# Shaping a minibinder for a MarR-family regulator

A tryptophan, the bulkiest side chain at this site, shares a mostly helical surface with leucines, methionines, alanines and a scattering of polar and charged residues. The target is a MarR-family transcriptional regulator from Aquaspirillaceae, possibly a single domain of it, and the binder is a 74-residue miniprotein. All structures and outcomes here are computed predictions, not experimental measurements.

Target sequence: MPAALPPNALNDPISLMYFAYRAFTGKPDELLAERGLARVHHRILHFVGKNPGLSVNALLRILDVSKQAVNAPLRHLQEQGLIVATLARHDRRVKELRLTESGQVLLQQLSENQLRMMAAVTHELGEADMAAWWRVTTQFARFAVGNN

Starting binder: MLSIEEKIEKIEKLVEKNASSFNPSRFLKYVKVVSEMYKDSEGLRKGLYVVLFFVFQSPENQKLFEESMKILKS

This is the structural model for those sequences.
């Protein structure tokens, strides 16, 4: 049996955010692990899929990480045929990233698990609560972008 | 007043007409996921609300997202 949550595990905002994140990434983490991939690979797949042609430098800025933190995961994704990198036409020092067909399939599968969770929550609580959650979560995310 | 099926059809057509900026098969796959979860109109409508956030992730699709949300809420 998996470890039970301690009493009152959800009654403070720090724990609440942690457990919500853990749940949201849980099914994608399992699928990723079956392929020898981790959360960093999922983040790369997501942002490259959202922005076809994204440069490596733009990816680093979005993820707020060093090139060294991305080099091995990016190479791993390329070796598995999930991402391709091509040199930019106007600056051959710039690598532009796109998902392959296989990369798109994997990202779709990862996203479907998160879709199911959000759909189940919306079914229970309704669109108004989800819209409020979206507004609140957007305000938190702005601190990451603006470094407030 | 449109049925949920009519709303899906209108949104599907909107996605198909604007496929140049995203993969329209992604919409159909997401609709299939929520349709398997919920068979009733209210459950499916709530699921489609979420689908729109997953389909229209890219910034260039903001107007399409807003149009699709209007259809769903109509």
């Amino acid at each position: 049996m998996p470890a039970a949550l301690p009493p009152n595990a959800l009654n403070d905002p720090i724990s609440l955010m942690y457990f919500a994140y853990r749940a949201f990434t849980g099914k994608p983490d399992e699928l990723l692990a079956e392929r020898g991939l981790a959360r960093v690979h999922h983040r790369i797949l997501h942002f490259v899929g959202k922005n076809p042609g994204l440069s490596v430098n733009a990816l680093l800025r979005i993820l707020d990480v060093s090139k060294q933190a991305v080099n091995a995961p990016l190479r791993h994704l390329q070796e598995q045929g999930l991402i391709v990198a091509t040199l930019a036409r106007h600056d051959r020092r710039v690598k532009e990233l796109r998902l392959t067909e296989s990369g798109q399939v994997l990202l779709q599968q990862l996203s479907e698990n998160q879709l199911r969770m959000m759909a189940a929550v919306t079914h229970e609580l309704g669109e108004a609560d989800m819209a409020a959650w979206w507004r609140v979560t957007t305000q938190f995310a702005r601190f990451a972008v603006g470094n407030n | 007043m449109l049925s949920i099926e009519e709303k899906i059809e209108k949104i599907e057509k909107l996605v198909e007409k604007n496929a140049s900026s995203f993969n329209p098969s992604r919409f159909l796959k997401y609709v299939k996921v929520v349709s398997e979860m919920y068979k009733d109109s209210e459950g499916l409508r709530k699921g489609l609300y979420v689908v729109l956030f997953f389909v229209f992730q890219s910034p260039e699709n903001q107007k399409l997202f807003e149009e699709s949300m209007k259809i769903l809420k109509s």

At the outset, the binder's second helix lies along target residues Gln108 to Ala120, and its third reaches from Leu115 to Glu127 and Trp134. Substitutions always refer to the binder. Residues numbered above 74 belong to the target, and lower numbers belong to the binder unless stated otherwise.

## Trial 1

Does N23Q+K29Y raise, lower or preserve predicted binding? It raises it, and both substitutions carry forward.

Both lie in helix 2. Lys29 rests against Gln108, while Tyr29 also reaches Glu112 and hydrogen-bonds to it. Gln23 gives up the faint contact Asn23 has with Gln104, and Glu36 gains a salt bridge to Arg116. The tyrosine's ring and hydroxyl plausibly suit this polar patch, though it is not tested alone.

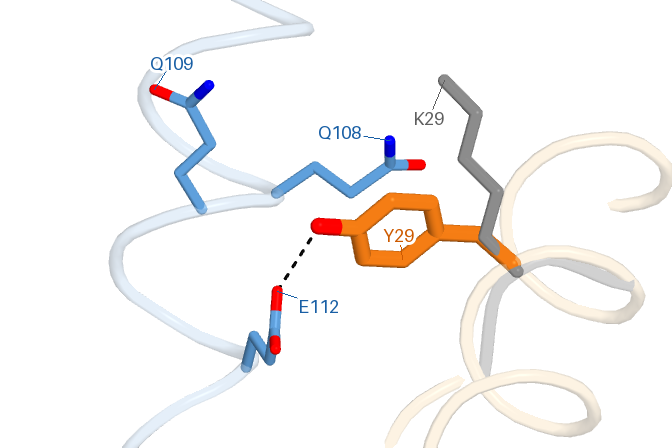
K29Y beside target Gln108, Gln109 and Glu112, with the old side chain gray, the new one orange and target residues blue. Here and below, any dashes link polar atoms that lie close in one sampled model; the text follows the consensus of the predictions, so the two can differ.

## Trial 2

Is Y29L+V33S+G43P+K46R expected to weaken or strengthen the association? It weakens it sharply, leaving no reliably modelled complex.

In helix 2, leucine cannot make Tyr29's hydrogen bond, and serine offers less nonpolar surface than Val33 presents to Glu112, Leu115 and Arg116. In helix 3, proline may distort the backbone, and arginine replaces a lysine bonded to His123. Any of these could contribute.

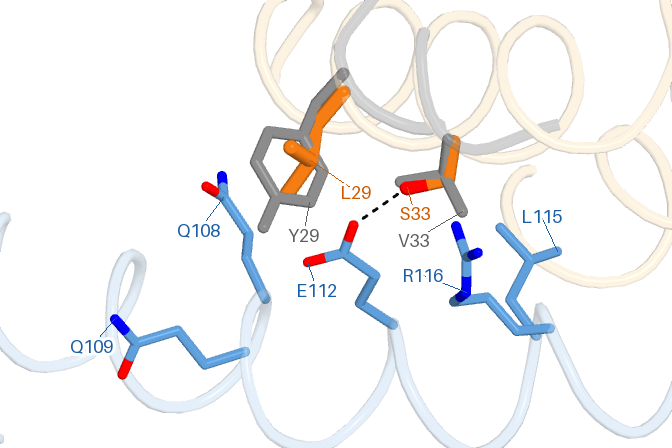
V33S and Y29L near target Gln108, Glu112, Leu115 and Arg116.

## Trial 3

True or false: does V34L+M37E leave predicted binding level with the best design so far? False; it falls far below.

In helix 2, Leu34 meets Leu115 more fully than valine does. Glu37 forms a salt bridge with Arg116 but gives up methionine's packing against Ala119. Meanwhile, Lys46 loses His123 and Tyr29 loses its packing with Glu112. The new charge pair apparently cannot offset these losses.

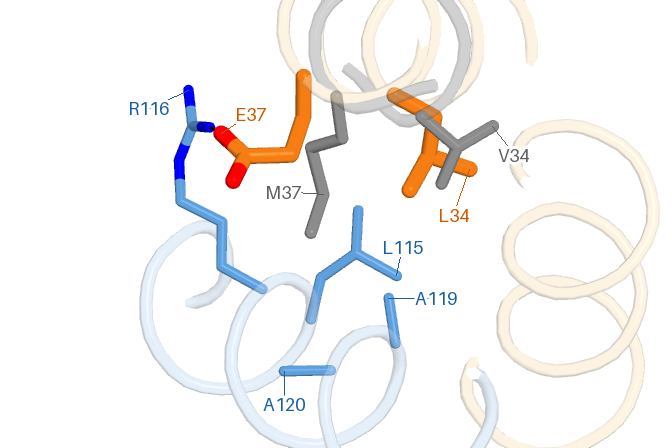
M37E and V34L beside target Leu115, Arg116, Ala119 and Ala120.

## Trial 4

Does R26E+Y49R make the binder bind better in the prediction? No, it binds much worse, and its placement becomes uncertain.

Arg26 in helix 2 only grazes Gln108, while Tyr49 in helix 3 lies against Glu127. An arginine could in principle pair with that glutamate, but nothing here shows it doing so. Losing the ring may matter, as may the charge reversal at 26.

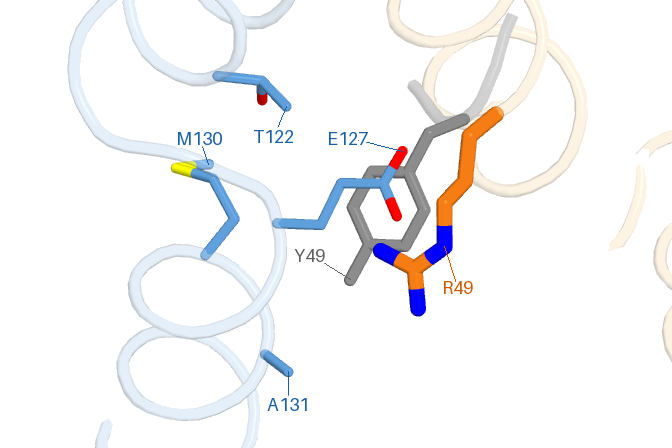
Y49R near target Thr122, Glu127 and Met130.

## Trial 5

Is predicted binding preserved, improved or reduced following F22L+S25T+K46R+F54K? It is greatly reduced.

In helix 2, Leu22 keeps the contact with Gln104, and Thr25 brushes Gln108 as serine does. In helix 3, Arg46 retains the bond to His123's backbone but stops packing with Thr122 and His123. Phe54 covers Gln114, Leu115 and Met118, whereas lysine only skims the area. A charge on this largely nonpolar patch is a likely cost.

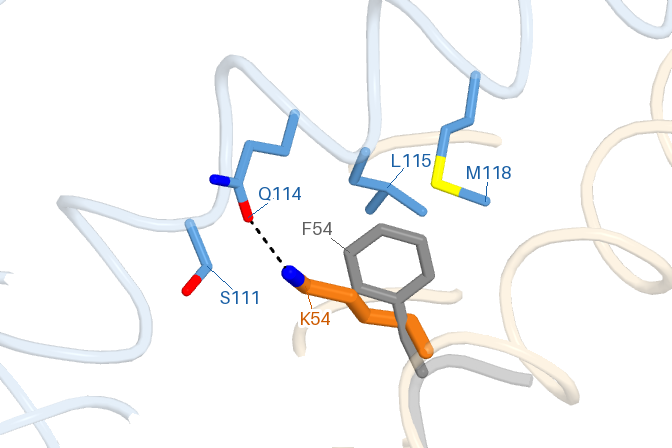
F54K beside target Ser111, Gln114, Leu115 and Met118.

## Trial 6

Does M37Q+K46Y+Y49L+V50I strengthen predicted binding? No, binding becomes far weaker, with no dependable binding arrangement.

Glutamine adds polarity where Met37 meets Arg116 and Ala119. Helix 3 loses both the lysine bonded to His123 and the ring against Glu127. Isoleucine may also crowd the space Val50 occupies among Leu115, Met118, Ala119 and Thr122. These effects cannot be separated.

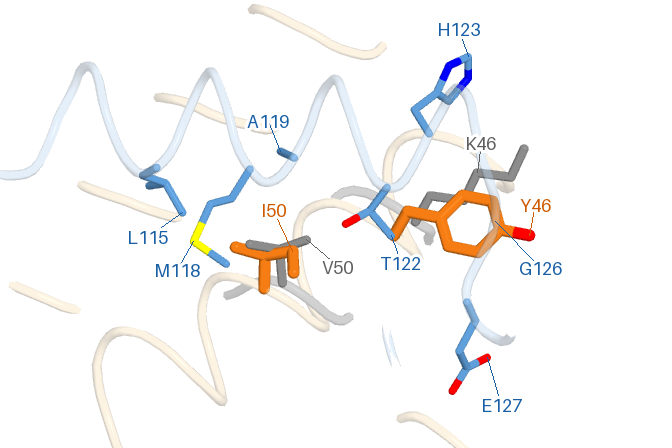
V50I and K46Y near target Leu115, Met118, Ala119, Thr122 and His123.

## Trial 7

Does F22M+V33I+Y38V+F54E raise, lower or preserve expected binding? It lowers it steeply, and the complex cannot be modelled with confidence.

Aromatic rings disappear from position 22 by Gln104, loop position 38 by His123, and position 54 by Leu115 and Met118, while position 33 grows bulkier. Glutamate at 54 is a reasonable suspect, since it puts the opposite charge where lysine also accompanies a drop.

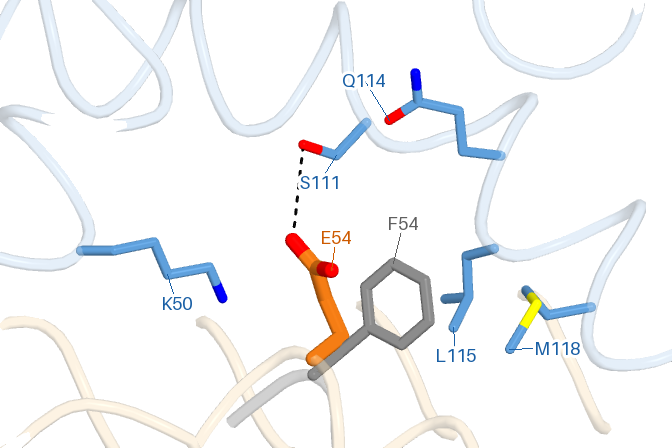
F54E near target Gln114, Leu115 and Met118.

## Trial 8

Does R45Y+V51L weaken or strengthen the modelled association? It weakens it greatly.

Both positions are in helix 3. Tyr45 lies against Glu127 but cannot replace arginine's salt bridge. Leu51 stays as marginal to Leu115 as valine is, and Val50 slips away from Leu115. The lost charge pair is the most visible explanation, although the larger leucine could also disturb the binder's own packing.

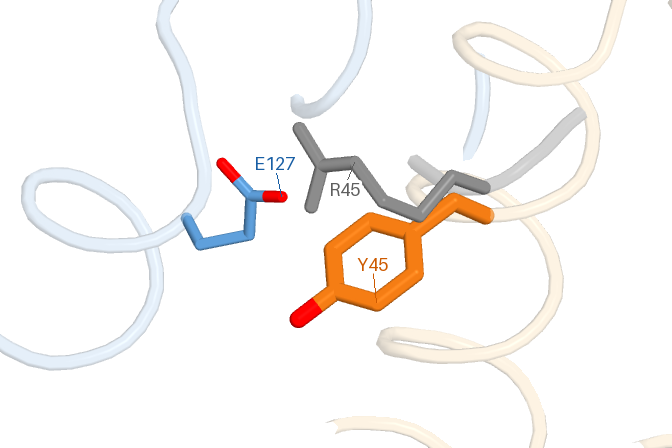
R45Y beside target Glu127.

## Trial 9

True or false: is V33K+Y49M predicted to bind as well as the best design so far? False; it binds far less well.

Lys33 gains a salt bridge to Glu112, but sits close to the positive Arg116 and abandons valine's contact with Leu115. Met49 still touches Glu127, while Lys46 loses His123 and Glu42 nears the like-charged Glu127. Position 33 faces both charges, so a neutral side chain probably fits more easily.

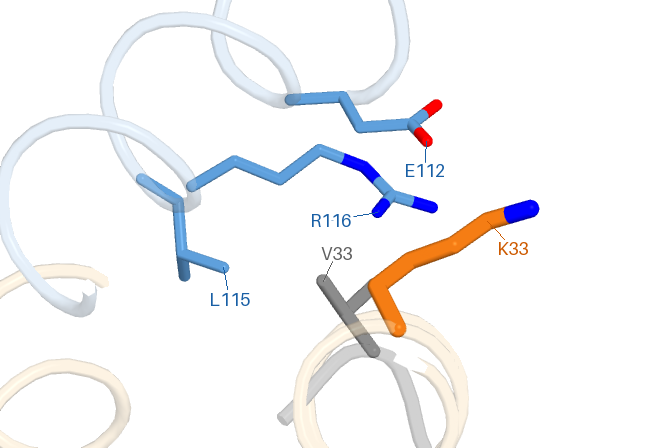
V33K beside target Glu112, Leu115 and Arg116.

## Trial 10

Is F22H+Y30E+Y38F+V51P predicted to make the binder bind better? No, it binds worse.

His22 keeps Gln104, Phe38 adds Ala119 to its contact with His123, and Pro51 settles against Leu115. However, Glu30 in helix 2 loses tyrosine's contact with Gln108, Val50 loses Leu115 and Ala119, and Lys46 loses its hydrogen bond. A charge beside Leu115 and a proline within helix 3 could mask any benefit elsewhere.

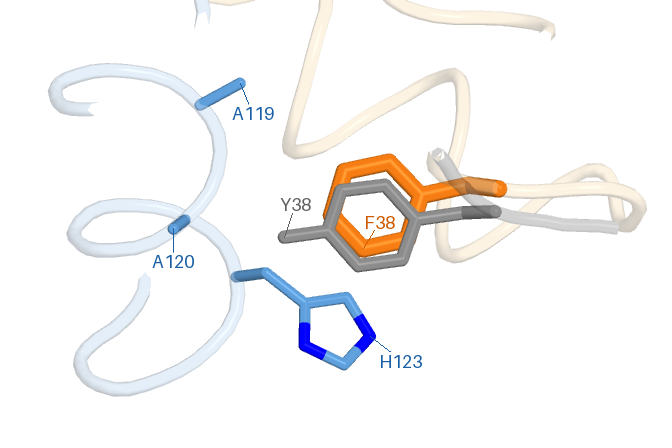
Y38F beside target Ala119, Ala120 and His123.

## Trial 11

Is modelled binding preserved, improved or reduced following F54E+Q57A? It is reduced.

Glu54 makes a backbone hydrogen bond with the target's Lys50 but leaves Gln114, Leu115 and Met118. In the following loop, Ala57 loses glutamine's hold on that same lysine and only brushes Trp134. The result again suggests that position 54 needs a large nonpolar side chain, though the alanine may share the cost.

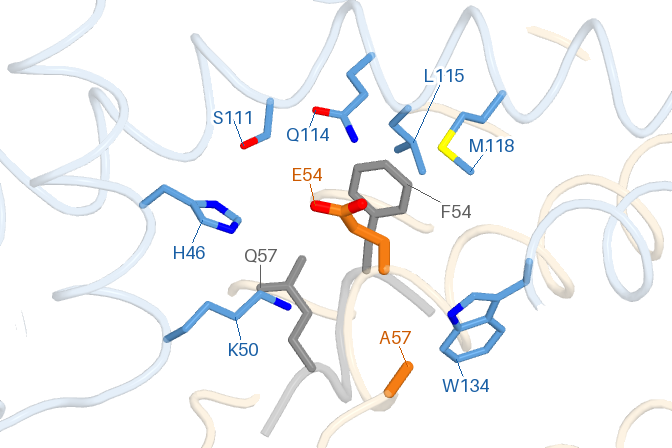
F54E and Q57A near target Lys50, Leu115, Met118 and Trp134.

## Trial 12

Does R26Y+Y30F+F53L+Q57L strengthen predicted binding? No, it stays about the same, so these substitutions are not kept.

Tyr26 meets Gln108 more fully than arginine does, while Phe30 trades Gln108 for Ser111 and keeps Leu115. In helix 3, Leu53 loses phenylalanine's contact with Trp134, but Leu57 leaves the target's Lys50 and takes up the tryptophan. Gains and losses may simply cancel.

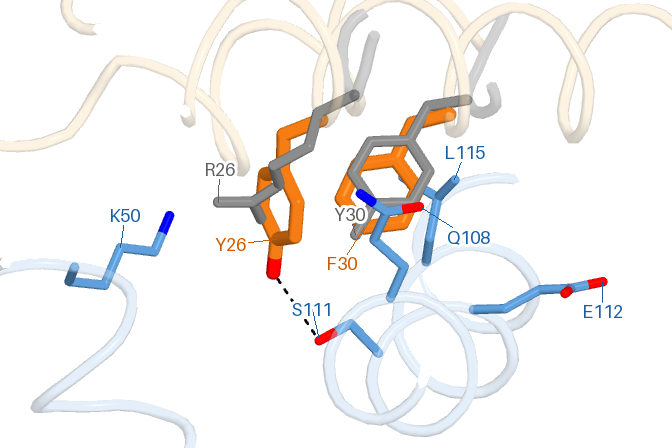
Y30F and R26Y near target Gln108, Ser111, Glu112 and Leu115.

## Trial 13

Does Y38F+F53M+Q57K+S68L raise, lower or preserve predicted binding? It raises it, and all these substitutions join the best design so far.

Phe38 again reaches Ala119 as well as His123. Met53 keeps the contact with Trp134, and Lys57 shifts from the target's Lys50 to join it. Leu68 in helix 4 has no lasting target contact. Long, flexible chains may fit the tryptophan's broad ring well, but no substitution can take the credit alone.

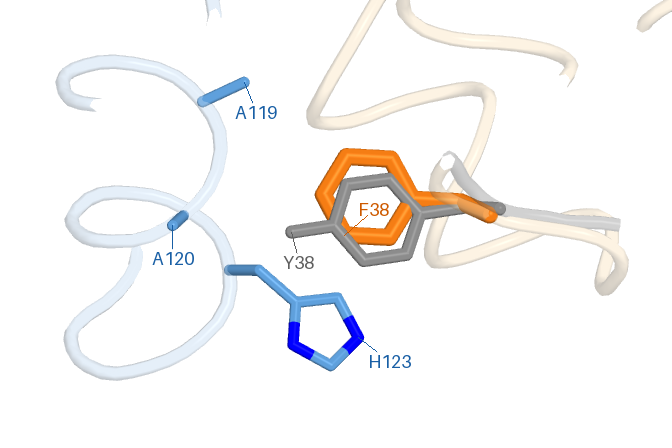
Y38F beside target Ala119, Ala120 and His123.

## Trial 14

Is F22K+K46I+V50I+E60Q expected to weaken or strengthen the association? It weakens it.

Lys22 keeps Gln104 but loses Glu101. Ile46 lies against Thr122 and His123 without lysine's hydrogen bond, Ile50 trades Thr122 for Leu115, and Gln60 in the loop bonds to the target's Asn51. The missing bond to His123 or extra bulk at 50 may be responsible, but the contacts give no clear answer.

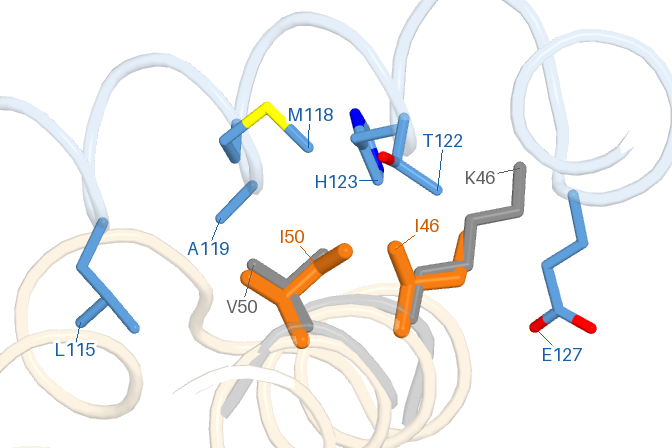
V50I and K46I beside target Leu115, Met118, Ala119, Thr122 and His123.

## Trial 15

True or false: does F22Y+V34F+M37I+R45K keep predicted binding level with the best design so far? False; it drops far below, and no trustworthy complex emerges.

Position 22 gains a hydroxyl near Glu101 and Gln104. Phe34 may be too large for the space by Leu115 and Ala119, and branched Ile37 lacks methionine's reach. Lys45 keeps the positive charge but may not reproduce arginine's pairing with Glu127. The cause remains open.

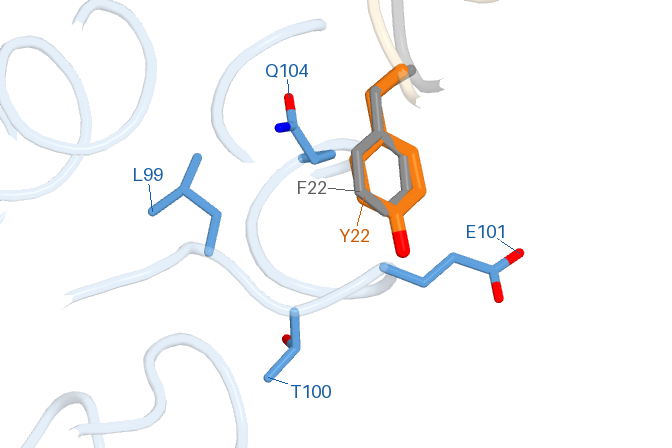
F22Y near target Leu99, Glu101 and Gln104.

## Trial 16

Does S3T+P24V+V50A+K73R make the binder bind better in the prediction? Yes, binding goes up, and these substitutions are kept.

Thr3 and Val24 make no lasting target contact. Ala50 keeps Ala119 while releasing Met118 and Thr122, and Arg73 in helix 4 forms a new salt bridge to Glu127. Phe22 now reaches Leu107 and the target's Gly49, and Ser25 bonds to Gln108. The salt bridge, a closer fit around the small alanine and the removal of proline from helix 2 could each help.

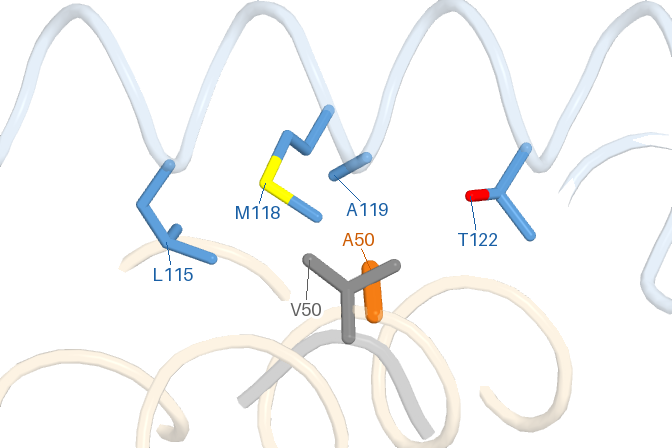
V50A beside target Leu115, Met118, Ala119 and Thr122.

## What this target wants from a binder

The best design overall comes from trial 16 and also carries the substitutions of trials 1 and 13. It is predicted to bind far better than the starting design, with a confidently modelled interface.

Final binder: MLTIEEKIEKIEKLVEKNASSFQVSRFLYYVKVVSEMFKDSEGLRKGLYAVLMFVFKSPENQKLFEELMKILRS

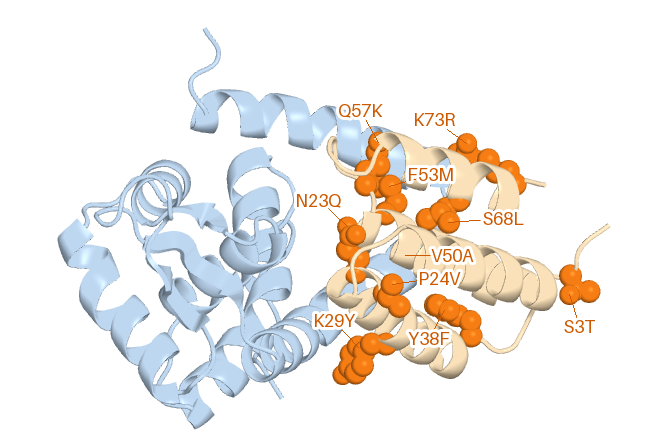
The whole final complex, with the target pale blue, the binder pale orange and side chains that differ from the start as orange spheres.

Because substitutions are always tested in groups, preferences at single positions are inferences. The predictions favor nonpolar cover for Leu115, Met118 and Ala119, supplied by Tyr30, Val33, Met37, Phe38 and Phe54, with a small residue at 50. They also favor Phe22 by Gln104 and Leu107, a tyrosine at 29 that can bond to Glu112, and long side chains at 53 and 57 against Trp134. Lys46 holds the backbone of His123, while arginines at 45 and 73 pair with Glu127 and Tyr49 lies against it.

The predictions disfavor charges at 30, 33, 37 and 54, even when a salt bridge forms. Designs that enlarge positions 34 or 50, put proline in helix 3, or replace Arg45, Lys46 or Tyr49 also fare worse. Overall, they favor an uncharged, closely fitted center, with charge pairs at the rim.